Designing a nanobody against a DUF1330 domain-containing protein

The nanobody covers a mostly helical surface of its target, a DUF1330 domain-containing protein from Pseudomonadota, and reaches onto nearby strands and a loop. This surface mixes charged, polar and hydrophobic side chains. All structures and binding outcomes described here come from computation, not measurement.

Target sequence: MSPPRCYMIIIARLGDRQRFLDGYARAVPPLVEKFGGRYVIRGSGGRFLEGGWCDNPSALVSEWPSKAAALAFWNSPEYAEAKKLREGAGDFQVLLIEAA

Starting nanobody: EVQLVESGGGLVQAGGSLRLFCAASGFTFKNYPIAWLRQAPGKRREWVADIGSLGSTLYADSVKDRFTISRDNAKNTVSLQMNSLKPEDTAIYFCARTHDDWWFYNLGRVSAYAYWGQGTQVTVSS

The predicted pose of the binder on its target:
């Protein structure tokens, strides 16, 4: 039986959009691909209908073949280096959830 | 209309140098990563280097330390300085701009690029 698909959901309030785009956003997609993930939702100009902490959040969803694959990406030395590129660029909420 | 025009190609001896140029128009140049890709005879097009909107650079392992990509946002140009050229660098070199939503693409892949120049031939003789 194959493991369930896993989703990484990111909701962000970006402060320095250009620095985020030139740094983190350039560095991460090759790593997502390397570890077996793919982007399935890409959006900006979001709106919380309830319970939000900011105006106009950005949102991103990536799909992974398994929780193990998503965590291998998340815990990789390569991602640890890439993650430094978003320091000071905004506030981030990151959720990992397995599909049924 | 997005346009990219390459120049600077030619014939050079192994160990030599060339500088390629790419003139861009029809889009807000400073907001996009720009790349050089190449296609050797009988081979698939491959990524060589790219440069981000704020000037950060990435290179294919095969050209690292020999090639330098740079951009001039005031002139809407990108250049590729190619040093220590080898016969295996012989190819048509293309300047390319990403899709609008480029942050969702692996820029090391041909599929990340939506707009291409006509290419400029580089031939390195042994």

Residues are numbered sequentially along each chain, not by an antibody scheme. Initially, the binder's CDR2 loop meets target Q18, R19, D22 and R26, while CDR3 extends from target L21 to E33 and R42. Each round edits the parent sequence, meaning the best design so far, and is compared with it.

Round 1. S56W with F104S gives a poorer predicted binder, and the parent sequence stays. Binder S56 ordinarily hydrogen-bonds to target D22 and R26, while binder F104 rests against target Y39, R42 and L60. The variant cannot be placed reliably, so either crowding at position 56 or losing the ring at 104 could be responsible.

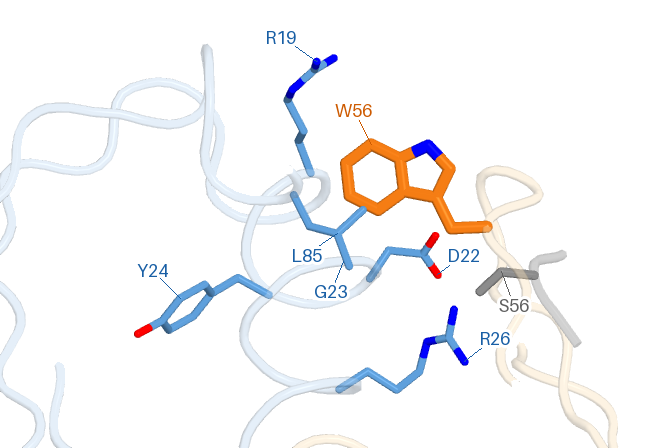
S56W near target D22 and R26, with the old side chain gray, the new one orange and target residues blue. Dashes in these pictures mark polar contacts in a single prediction; only those that persist from model to model count as bonds in the text.

Round 2. L54N, G55Y and N106M make a far poorer predicted binder and are dropped. In the parent sequence, L54 lies against target Q18, R19 and D22, binder G55 grazes target D22, and binder N106 hydrogen-bonds to target E33. The new arrangement is uncertain. Methionine cannot donate asparagine's side-chain hydrogen bond, but the CDR2 edits may matter as much.

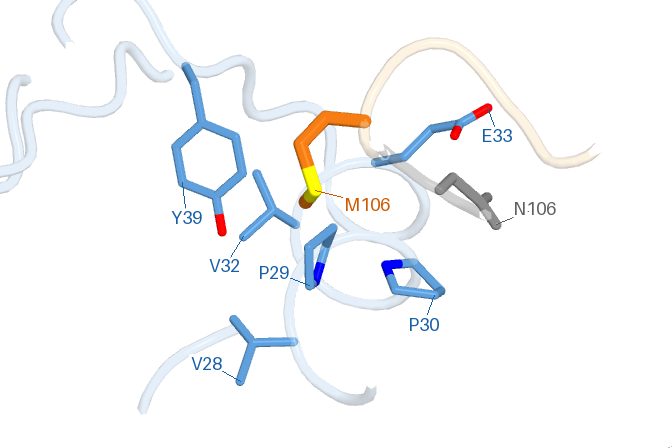
N106M, overlaid on the parent's pose, near target P30 and E33.

Round 3. K30T, T57D and W103L yield a better predicted binder, which becomes the parent sequence. Binder positions 30 and 57 give up marginal contacts, and L103 meets target L21 as tryptophan does. Binder F104 gains packing against target F20, Y24 and A25, although binder S53 and S56 lose hydrogen bonds. A smaller neighbor may let F104 settle in, but no edit is tested separately.

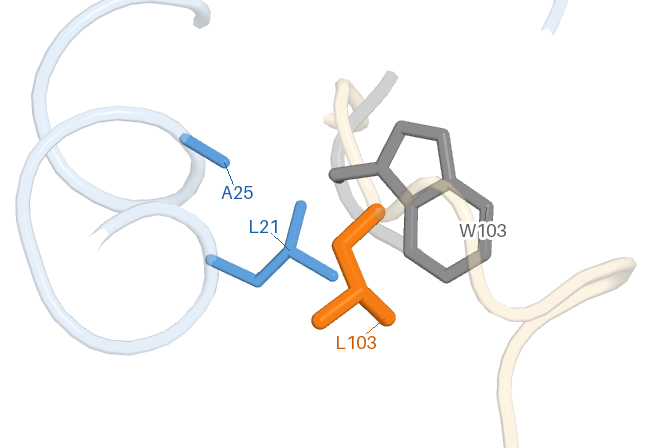
W103L beside target L21 and A25.

Round 4. With W102Y, the nanobody is a better predicted binder, and the edit is kept. Tyrosine preserves the packing against target L21 and adds a hydrogen bond to target Q18, so a ring with a hydroxyl seems to suit this partly polar spot. Binder S53 and S56 regain hydrogen bonds to target Q18 and R26, though binder L54 and F104 give up some contact.

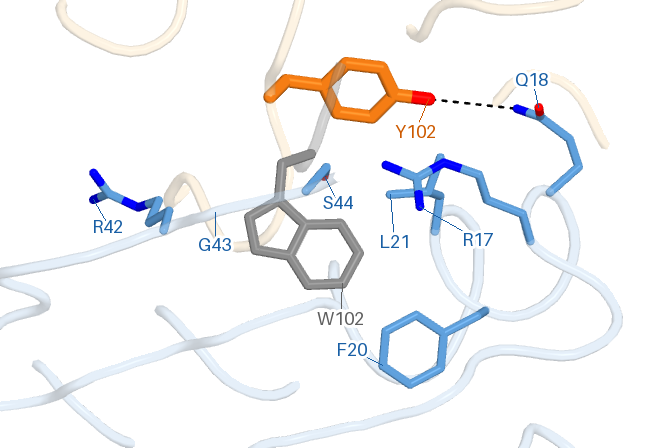
W102Y with target Q18, F20 and L21.

Round 5. D101N produces a poorer predicted binder and is set aside. Binder D101, salt-bridged to target R42 in the starting design, now only brushes target S44. Asparagine makes a hydrogen bond to the backbone of target R42, so the contacts do not explain the decline. Losing a negative charge near that arginine might.

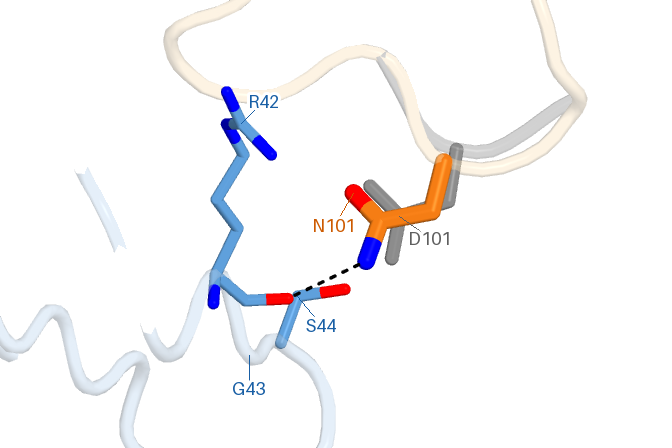
D101N beside target R42, G43 and S44.

Round 6. Combining Y102R, F104R and Y105G gives a much poorer predicted binder, leaving the parent sequence unchanged. The edits remove the rings covering target L21, the hydrophobic patch around target Y39, and target R42, respectively. No dependable pose emerges. Arginines plausibly fit badly on a nonpolar surface bordered by positive charges.

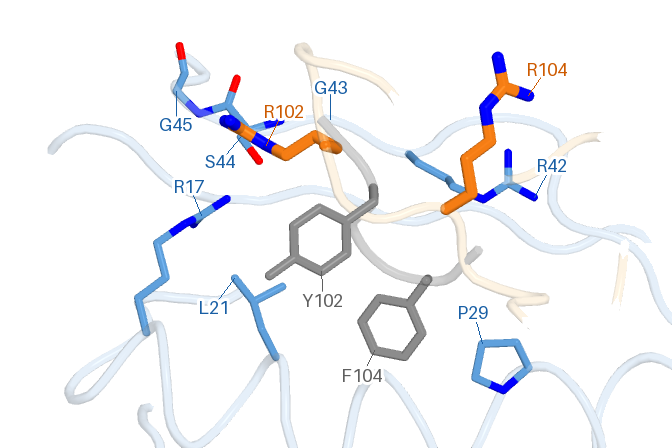
F104R and Y102R, overlaid on the parent's pose, near target L21, P29 and R42.

Round 7. N31E makes a better predicted binder and joins the parent sequence. This CDR1 position trades a backbone hydrogen bond to target Q18 for a glancing contact, while binder S56 gains a hydrogen bond to the backbone of target D22. These shifts offer no clear explanation, though the added charge may complement target R17 and R19.

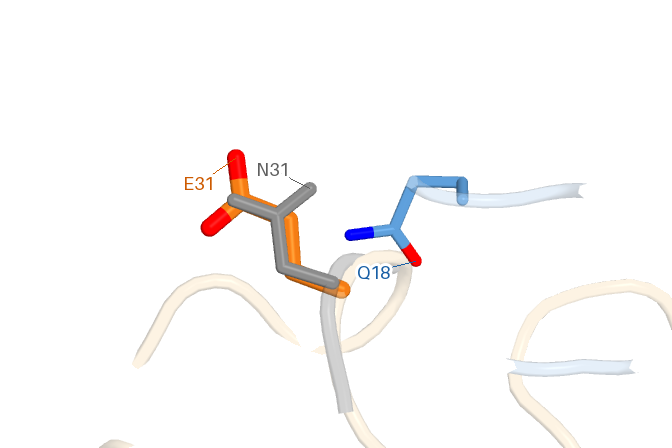
N31E next to target Q18.

Round 8. The variant carrying D101E, L103N and Y105F is a far poorer predicted binder and is discarded. In the parent sequence, D101 skims target R17 and S44, binder L103 nestles against target F20, L21 and L60, and binder Y105 leans on target R42. The new contacts are unresolved. A polar amide among hydrophobic residues is a likely cost, inseparable here from the other edits.

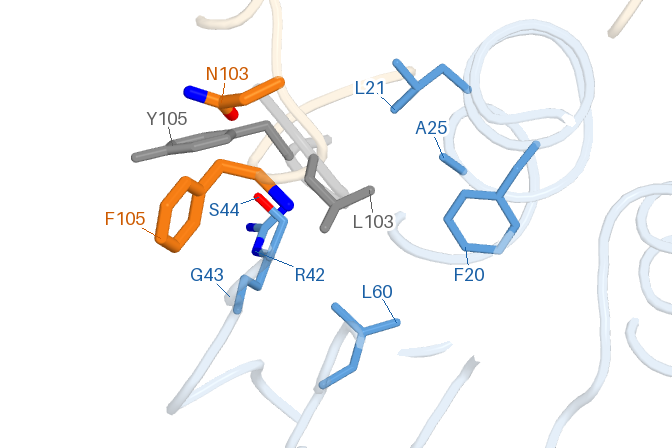
L103N and Y105F with target F20, L21, R42 and L60.

Round 9. S53N and L58E together give a better predicted binder, and both carry forward. Binder N53 retains serine's hydrogen bonds, adds one to the backbone of target Q18 and packs against target D22. Binder E58 has less contact than leucine with target R26, though their charges are complementary. Binder G55 gains a backbone hydrogen bond as S56 loses one. The amide's longer reach may help, but either edit could account for the gain.

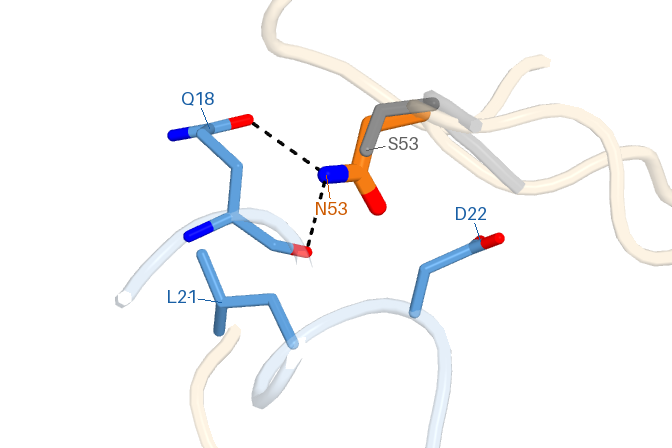
S53N beside target Q18, L21 and D22.

Round 10. F104L alone results in a far poorer predicted binder, so phenylalanine stays. Leucine still touches target A25, P29, Y39 and L60 and keeps the backbone hydrogen bond to target R42, but it loses target F20, Y24 and V28. Hydrophobicity alone appears insufficient: this patch seems to need the ring's breadth.

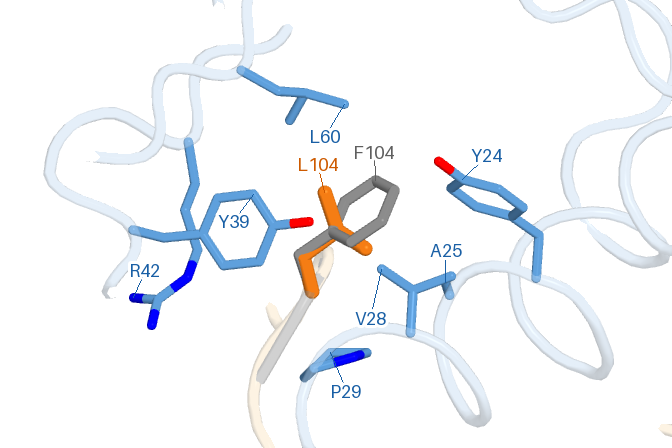
F104L among target Y24, A25, V28, P29, Y39 and L60.

Round 11. D101L leaves the nanobody a much poorer predicted binder and is not kept. The aspartate has only slight contact with target R17 and S44, yet the leucine variant has no trustworthy pose. Together with D101N, this suggests that the carboxylate contributes through longer-range attraction or by supporting the shape of CDR3.

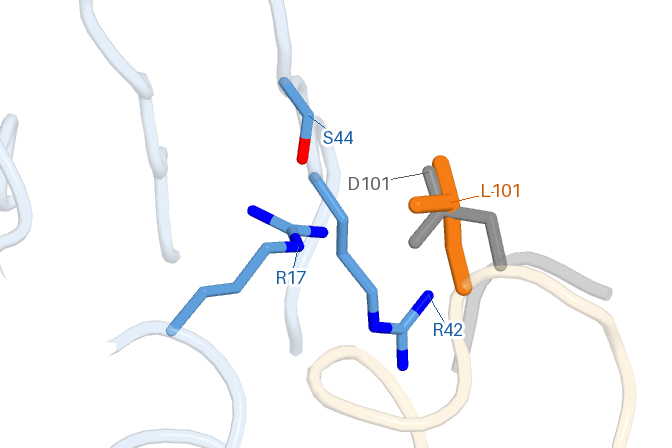
D101L, overlaid on the parent's pose, near target R17, R42 and S44.

Round 12. N53Y gives a far poorer predicted binder, and asparagine remains. Tyrosine packs against target Q18 and still bonds to its backbone, but loses the bond to its side chain and the contacts with target D22. Binder G55 and S56 also lose hydrogen bonds, suggesting that the bulky ring disturbs the fit of CDR2.

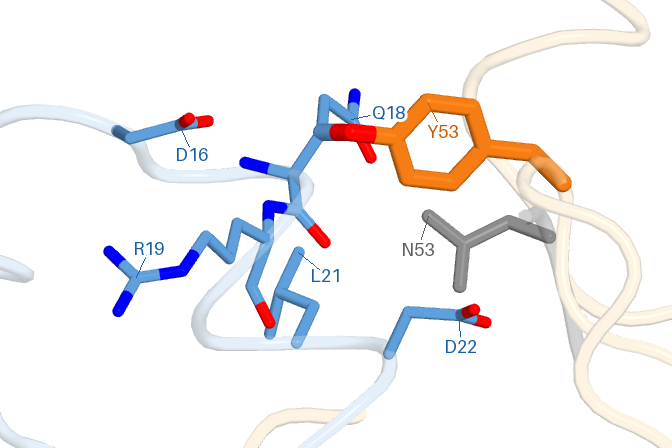
N53Y near target Q18, R19 and D22.

Round 13. With E58D, the design is about as good a predicted binder as before, and the parent sequence stands. Either acid only grazes target R26. Binder S56 exchanges its hydrogen bond to that arginine for packing, and binder G55 loses its bond to target D22. The acid's length seems to matter little.

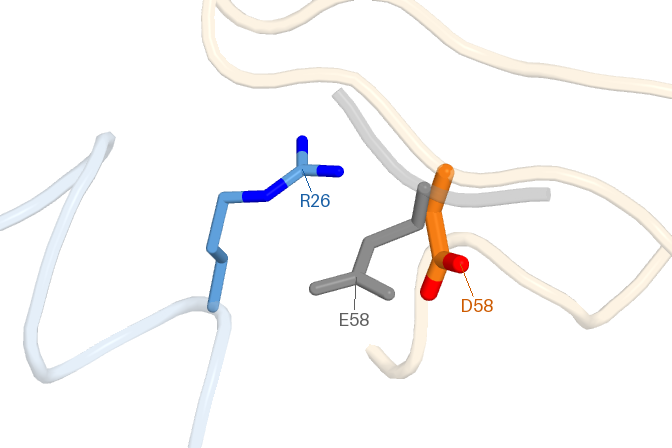
E58D next to target R26.

Round 14. D50E, L103R and R109S amount to a far poorer predicted binder, and none is retained. The parent sequence has salt bridges from D50 to target R26 and from binder R109 to target E33, with binder L103 against target F20 and L21. The variant's placement is uncertain, but disturbed ion pairs and a charge on hydrophobic surface could both contribute.

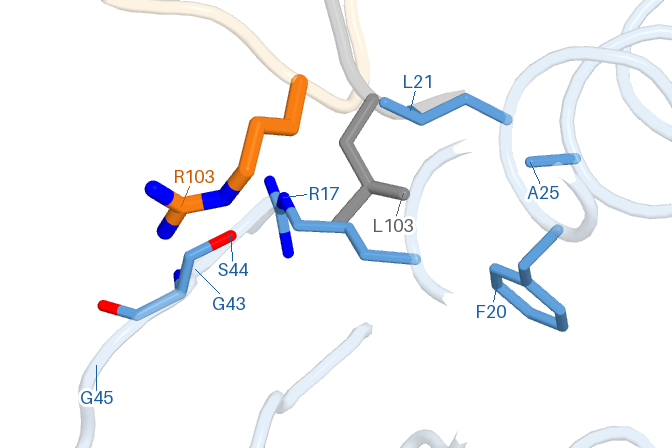
L103R, overlaid on the parent's pose, near target R17, F20 and L21.

Round 15. G52Y, F104L and R109L make a much poorer predicted binder and are dropped. They add bulk where glycine brushes target D22 and R26, shrink the side chain in the hydrophobic patch and remove the salt-bridge partner of target E33. No reliable pose results. Because F104L is very costly alone, little can be concluded about the other edits.

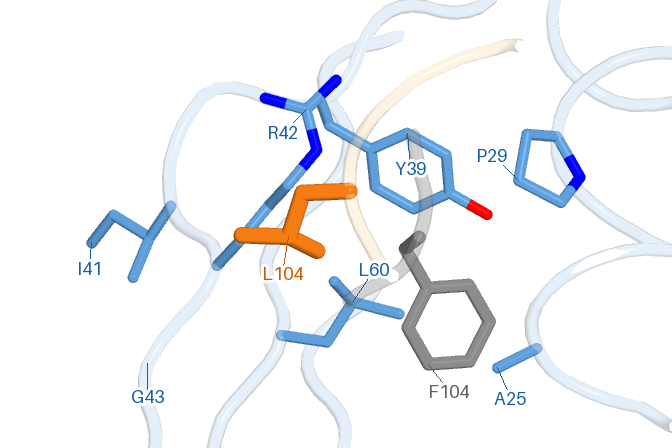
F104L, overlaid on the parent's pose, near target A25, P29, Y39 and L60.

Round 16. After D50P, L54F and Y102K, the nanobody is a far poorer predicted binder, so the parent sequence holds. Proline cannot form the salt bridge to target R26, phenylalanine may crowd target Q18, R19 and D22, and lysine replaces the ring against target L21. Without a dependable pose, these explanations remain tentative.

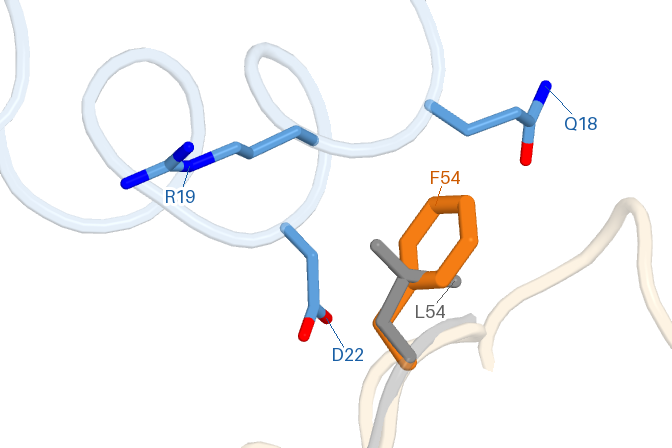
L54F, overlaid on the parent's pose, near target Q18, R19 and D22.

The best design comes from round 9 and carries K30T, N31E, S53N, T57D, L58E, W102Y and W103L. It is a far better predicted binder than the starting nanobody, with a confidently modelled interface.

Final sequence: EVQLVESGGGLVQAGGSLRLFCAASGFTFTEYPIAWLRQAPGKRREWVADIGNLGSDEYADSVKDRFTISRDNAKNTVSLQMNSLKPEDTAIYFCARTHDDYLFYNLGRVSAYAYWGQGTQVTVSS

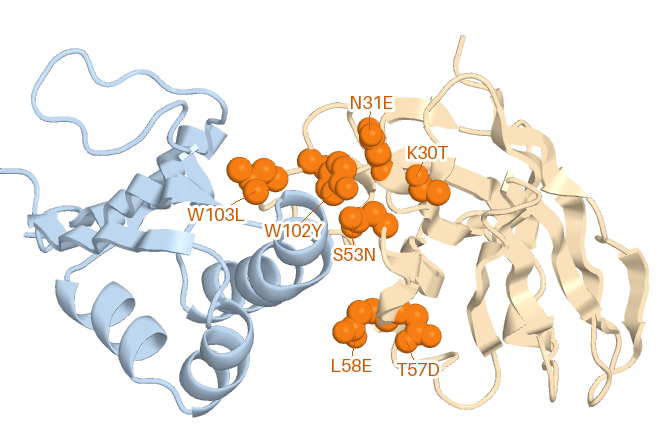
The final complex, with the target pale blue, the binder pale orange and side chains that differ from the start as orange spheres.

Against this target, the predictions favor a hydrophobic CDR3 center with polar contacts on either side. Binder F104 covers target F20, Y24, A25, V28, P29, Y39 and L60, and leucine is a poor substitute for its ring. Beside it, binder Y102 is preferred to tryptophan against target L21, and binder L103 supplies nonpolar packing. In CDR2, the favored design uses compact polar residues, N53 and S56, to hydrogen-bond with target Q18, D22 and R26, while binder L54 packs alongside.

The predictions also favor aspartate at binder position 101 and glutamate at 31, despite their sparse contacts. The best design retains the salt bridges from binder D50 to target R26 and binder R109 to target E33, although neither is tested alone. The changes to avoid are shrinking binder F104, neutralizing D101, placing a bulky ring at 53 and, less certainly, introducing positive charge at positions 102 to 104.